Changing a nanobody against a bacterial acylphosphatase

Our target was a bacterial acylphosphatase, with this sequence: MEQLHCWIRGRVQGVWFRASTRNEGAQLGLTGWARNLADGRVEVVAQGERERLEAFLAWLHQGPPGARVDGVESHWEPVGEELAEFGVRT

The starting nanobody, numbered sequentially along its chain, was: EVQLVESGGGVVQPGGSLRLSCAASGFTLSDYWSYWYRQAAGIERELIASINPDGRTAYVDSVKGRFTISRDNSENTMYLQMNSLRAEDTGLYYCAATNRRGFGPSAEIRIYWGQGTLVTVSS

Backbone model:
């Protein structure tokens, strides 16, 4: 089990990005969360198997059809608190 | 047998162009999310371009406007057209494709990788 921590910039708020990210993560069998940041970015944490996280990271670079992803900053981290689901946070 | 085979790498001068190919066998490439990654010496591989089954494409900032991912479904082959090449584009280029079956914790997720093709941009 690994943890992926990402910050997504672009036109990524108000375009269903968090909900789409939750759905993609759940489809891939990942746990985690996504939240909007005050500076306009979306922050994402995902936990799971490396291959599933790689597919998830690739998806984040595209996002849902209404979004324009200009960049993804990502870090592989030790798993801290194990999460039970993939959710949306405020 | 599932296989991805890259070709088209080589030595090119700065400002030059190359077209990489990724031939798929054992599966239908257009049903999969497909990707190009690159790996420079001493650095983890990085995603640079993707194309999904619907044909939507995405690129990282460092290649936008210079690289184009495309797919020829009749040849079961994906391409990366690389224009305006720079020294920092030097690296080993991999194609990859993601199979998904089911969903949730029981989903079967498998990433297929090619062997890589070397691109060297030098004077």

Every structure and binding effect here came from computation, not from experiment.

The first design carried T98F, in CDR3, where threonine had only grazed the target's A55. The resulting binder was predicted to be about as tight as the reference, meaning the best design so far, here the starting nanobody. Phenylalanine settled against A55, but the binder's I109 lost touch with target L28, perhaps cancelling any gain. The change was dropped.

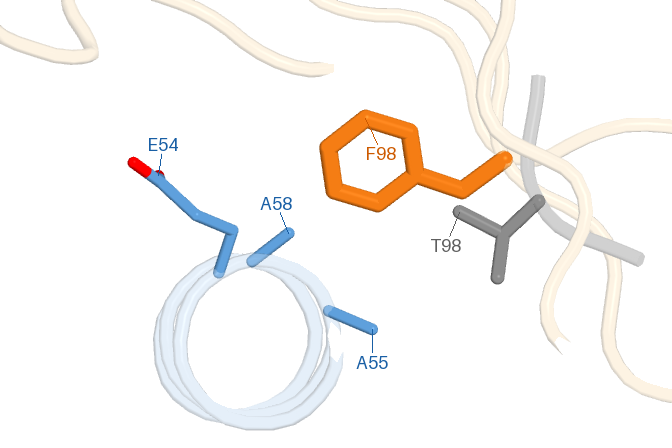
T98F with target E54, A55 and A58, showing the old side chain in gray, the new in orange and the target's residues in blue. Each close-up shows one of several predicted models, with close polar atoms joined by dashes; only those that persist from model to model count as bonds in the text.

Next came A58T, in the binder's CDR2, where alanine lay against target H61 and Q62. Versus the reference, this design was predicted to bind worse. It could not be placed reliably on the target, so crowding by the branched threonine is only a guess.

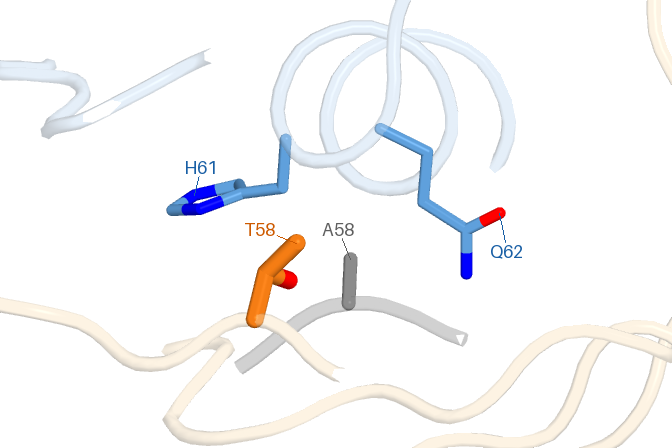
The binder's A58T with target H61 and Q62.

Then Y35M and I109F came together. Y35, in CDR1, had rested on target A58, and I109, in CDR3, on target L28 and R52. Predicted binding improved, and this became the reference. Methionine kept the A58 contact, while phenylalanine added target E51 and A55 to its neighbors. The binder's W113 gained a hydrogen bond to E51, though its G104 and A107 lost backbone bonds to target Q27 and R52. The broad ring plausibly covered more helical surface, but this design alone could not divide the credit.

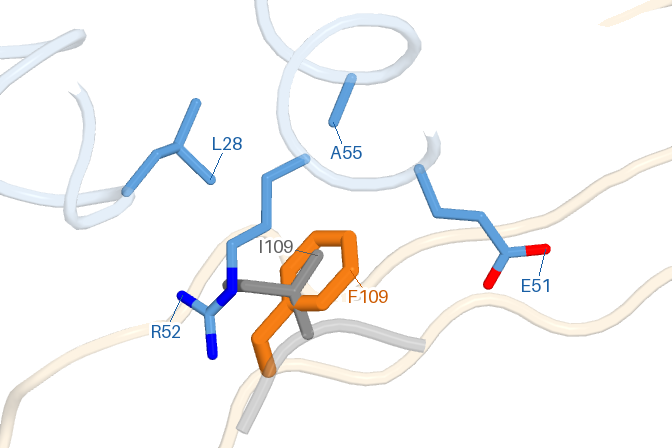
I109F with target L28, E51, R52 and A55.

F109I put isoleucine back in place of the ring that spanned target L28, E51, R52 and A55. The prediction marked it as affinity-reducing. Isoleucine reached only L28 and R52, and the binder's W113 lost its bond, while its Y37 and I111 picked up target E54. Since M35 stayed put, phenylalanine itself appeared to matter, and it was kept.

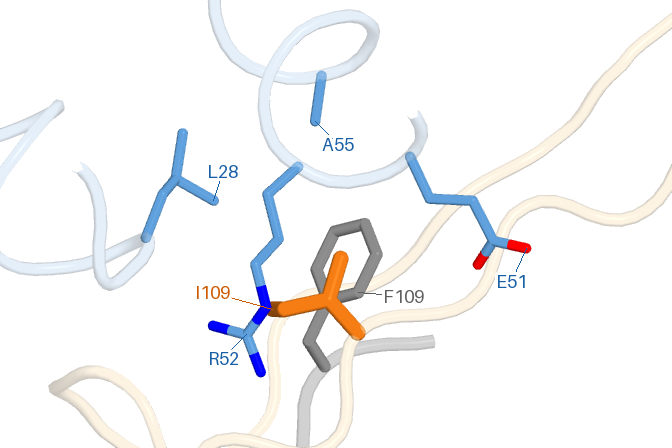
F109I with target L28, E51, R52 and A55.

Another design combined R56Y and R100E. In CDR2, R56 had hydrogen-bonded to target Q62 and G63, and in CDR3, R100 had formed a salt bridge with target E24. With both changes included, the binder was expected to fall far short of the reference. No trustworthy pose emerged. Glutamate might have repelled E24, and tyrosine might have disrupted the CDR2 bonds, but neither was tested alone.

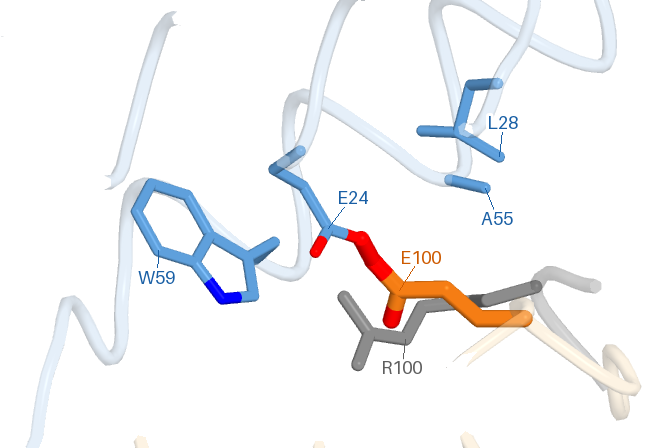
R100E with target E24, L28, A55 and W59.

R100H replaced that same partner of target E24 with histidine. The resulting binder was modelled as roughly level with the reference, which stayed. Histidine hardly reached E24, and the binder's L47 slipped off target H61. The salt bridge therefore seemed dispensable, as charge pairs exposed to water often are.

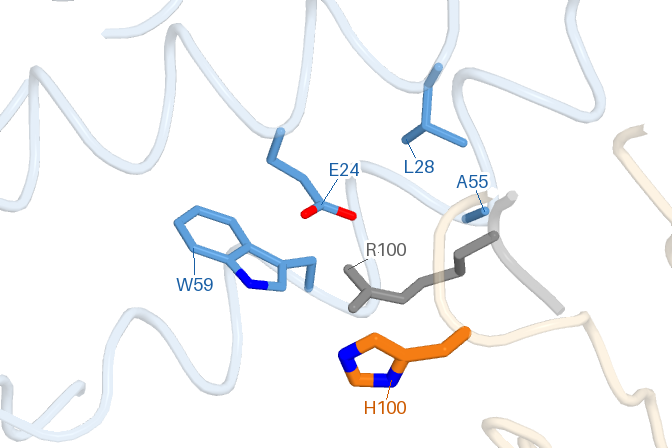
R100H with target E24, L28, A55 and W59.

N52D altered a CDR2 asparagine that leaned on target Q62 and hydrogen-bonded to it. Against the reference, computed binding was worse. Aspartate kept only a faint contact with Q62. Although similar in size, it cannot donate a side-chain hydrogen bond and is costlier to take out of water, either of which could explain the loss.

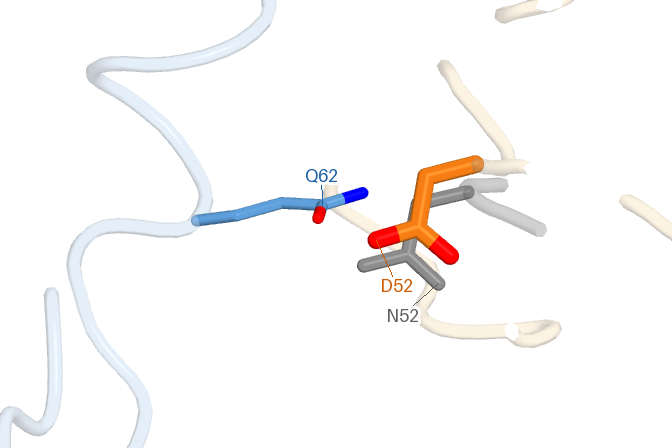
N52D with target Q62.

W33F was then paired with F109I. The CDR1 tryptophan had covered target A58, W59 and Q62, and F109 had covered target L28, E51, R52 and A55. Predicted binding deteriorated sharply. F33 kept the same neighbors, while I109 gave up E51 and A55, and the hydrogen bond to E51 passed from the binder's W113 to its I111 backbone. The drop exceeded that of F109I alone, suggesting a cost from W33F that the contacts did not explain.

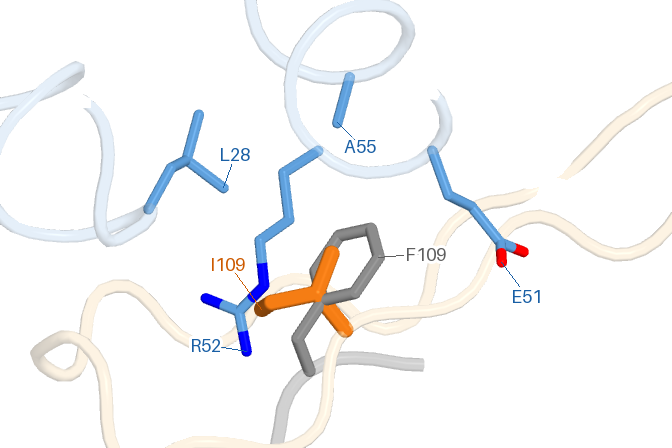
F109I with target L28, E51, R52 and A55.

The next pair was T57Y, in CDR2, and F103N, in CDR3. Threonine had brushed target Q62, and phenylalanine had rested on target Q27. The computed verdict was roughly affinity-neutral, and neither change was kept. Tyrosine also merely brushed Q62, and asparagine found no lasting contact, so both positions were probably peripheral.

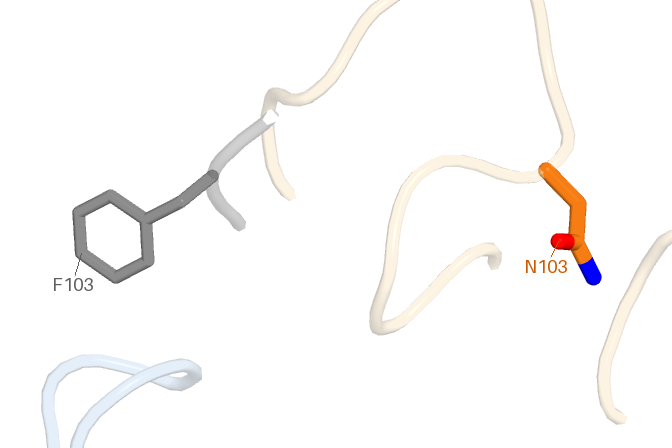
F103N, with the old binder laid onto the new pose and no target residue near enough to draw.

W33I put isoleucine where tryptophan met target A58, W59 and Q62. With it included, the binder was predicted to track the reference closely, and tryptophan stayed. Isoleucine only skimmed A58 and W59, but target E54 gained a hydrogen bond, a salt bridge and a packing contact from the binder's Y37, R45 and W113, respectively. Those gains may have offset the looser local fit.

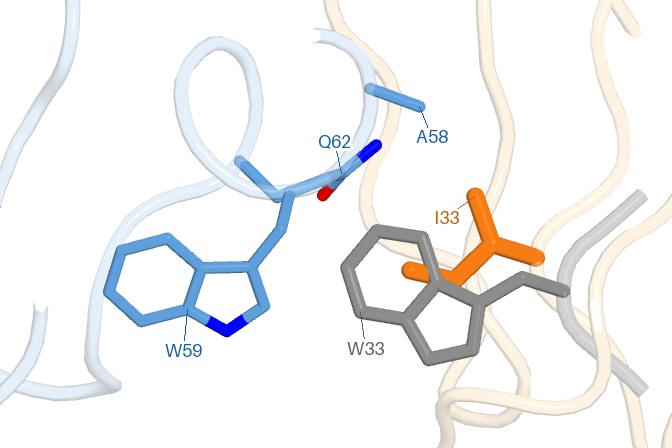
W33I with target A58, W59 and Q62.

W33L put leucine in that same spot, where tryptophan touched target A58, W59 and Q62. The resulting binder was predicted to be far tighter, and it became the reference. Leucine sat against A58 and Q62. The binder's R45 gained a salt bridge to target E54 and its R56 a further hydrogen bond to Q62, although its own A58 lost contact with Q62. Perhaps leucine's shape let the surfaces settle together while preserving packing, a balance that the aromatic rings and isoleucine missed.

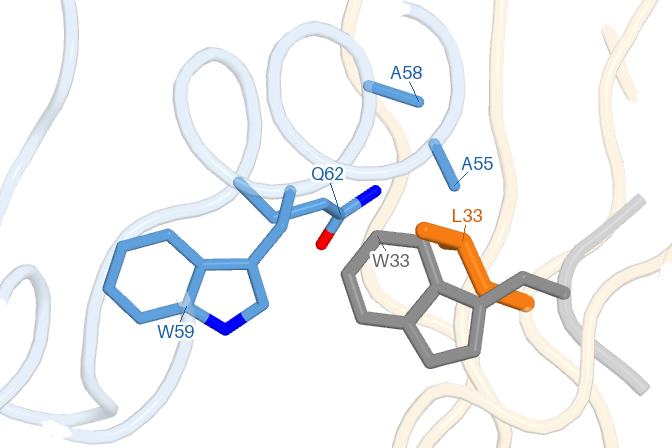
W33L with target A55, A58, W59 and Q62.

F103L and F109L exchanged two CDR3 rings, the first lying on target Q27 and L28, the second on target L28, E51, R52 and A55. Versus the new reference, the pair was predicted to bind worse. L103 scarcely reached Q27, and L109 lost E51. The smaller side chains probably covered too little surface, though their separate effects remained unknown.

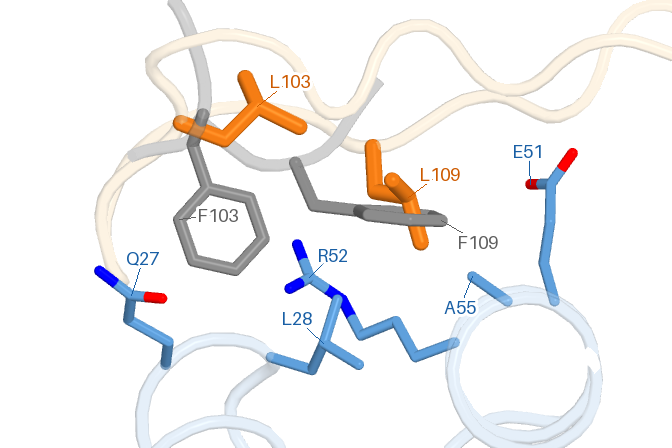
F103L and F109L with target Q27, L28, E51, R52 and A55.

S50Q lengthened a CDR2 serine that hydrogen-bonded to target Q62. Modelled binding fell far below that of the reference. There was no dependable structure to inspect, but glutamine may simply have been too long for the space.

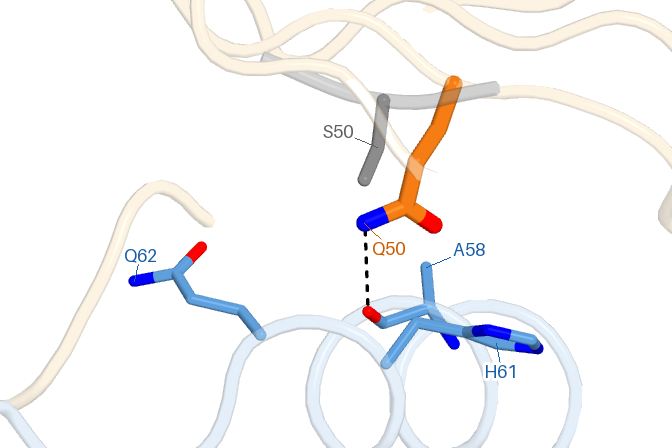
S50Q with target A58, H61 and Q62.

S50D swapped the same serine, the partner of target Q62, for aspartate. This change was predicted to reduce affinity. The bond to Q62 survived, and the binder's R56 even gained one to the backbone of target A67, so the contacts did not account for the result. Partly burying a charge was one possible cost.

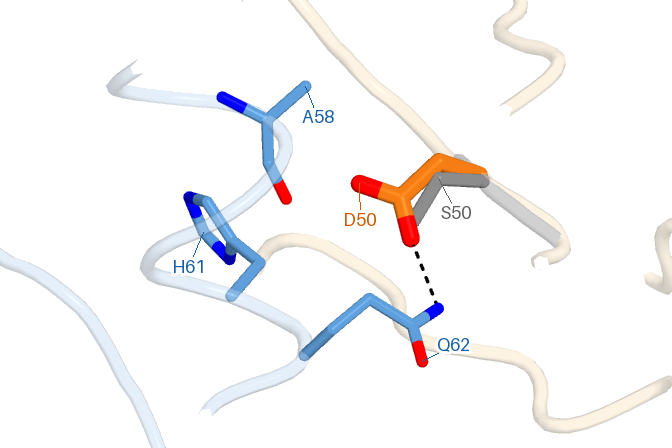
S50D with target A58, H61 and Q62.

F109Y added a hydroxyl to the ring that lay across target L28, E51, R52 and A55. With tyrosine there, the binder was expected to underperform the reference. The ring kept only L28 and A55, and the binder's W113 lost its bond to E51, although its I111 gained contacts along that helix. The polar hydroxyl may have forced the ring into a poorer position.

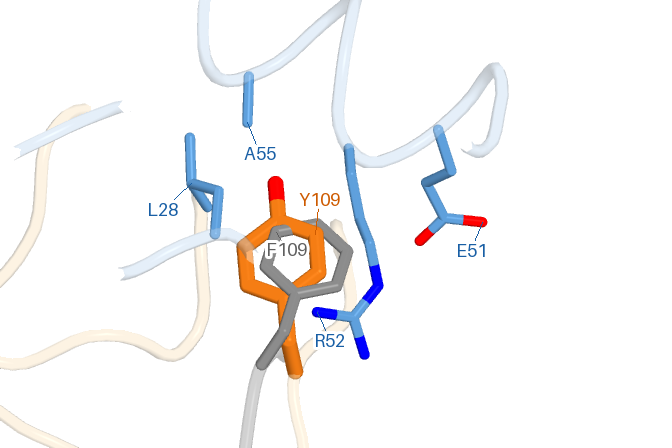
F109Y with target L28, E51, R52 and A55.

M35L and R100H changed the methionine resting on target A58 and the arginine paired with target E24. The resulting binder was computed to be about as tight as the reference, and neither change was carried forward. Leucine held on to A58, while histidine left E24 and lightly touched target W59. The binder's R56 traded a bond to target Q62 for one to the backbone of target P65. Again the salt bridge looked optional, and leucine seemed an adequate stand-in for methionine.

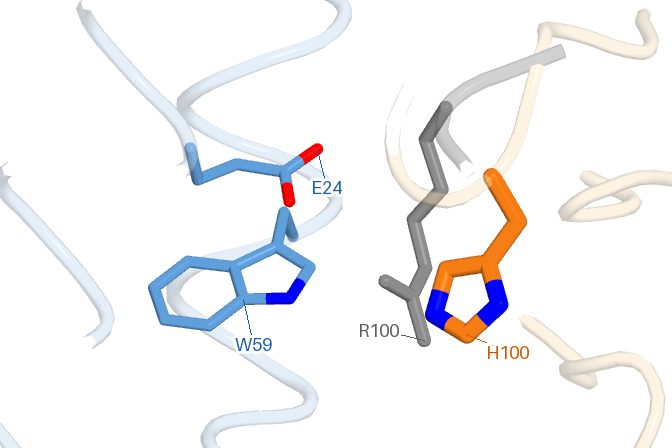
R100H with target E24 and W59.

F109I was also tried with L33 in place, removing the ring from target L28, E51, R52 and A55. Compared with the reference, it was predicted to bind worse. Isoleucine again met only L28 and R52. The binder's R45 and W113 lost their links to target E54 and E51, and its I111 gained contacts with both, apparently too little to replace the ring.

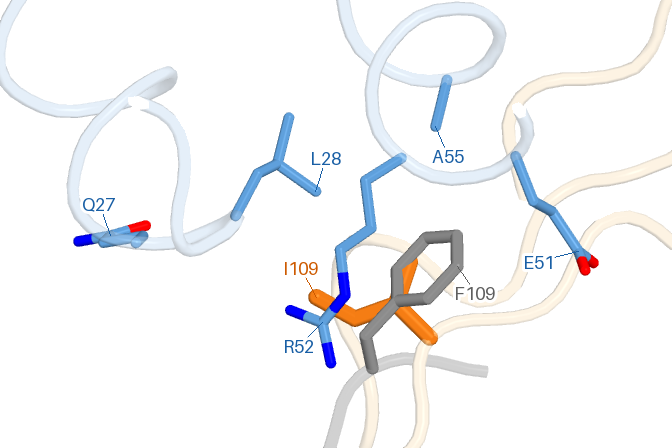
F109I with target Q27, L28, E51, R52 and A55.

The best design overall thus carried W33L, Y35M and I109F. It was predicted to bind far better than the start, with moderate confidence in its modelled interface. Its sequence was: EVQLVESGGGVVQPGGSLRLSCAASGFTLSDYLSMWYRQAAGIERELIASINPDGRTAYVDSVKGRFTISRDNSENTMYLQMNSLRAEDTGLYYCAATNRRGFGPSAEFRIYWGQGTLVTVSS

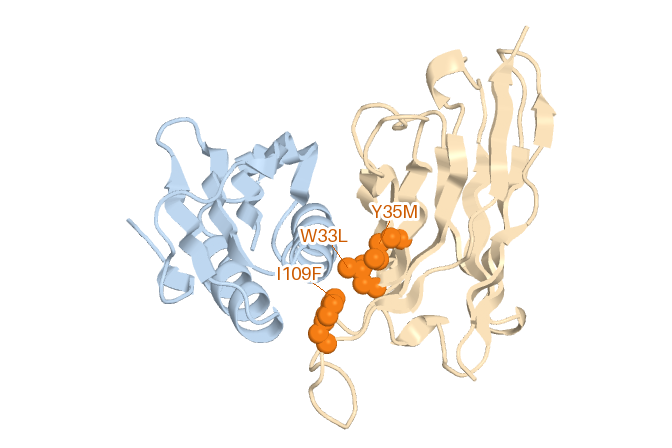
The final complex, with the target pale blue, the binder pale orange and side chains that differ from the start as orange spheres.

So what did this target want from a binder? The predictions favored hydrophobic side chains of particular shapes against its helices: leucine at binder position 33, beside target A58 and Q62, and phenylalanine at 109, across target L28, E51, R52 and A55. Around target Q62, they favored keeping the binder's small, neutral S50, N52 and A58, with R56 supplying further hydrogen bonds. In the framework, R45 and W113 gave polar support at target E54 and E51. There seemed to be more freedom at binder position 35, which took methionine or leucine, at 100, which took arginine or histidine, and at 57 and 103.

The predictions argued against isoleucine or tyrosine at 109, aromatic rings at 33, extra bulk at 50 or 58, and aspartate at 50 or 52. They also disfavored R56Y with R100E, and F103L with F109L, though those changes were judged only in pairs.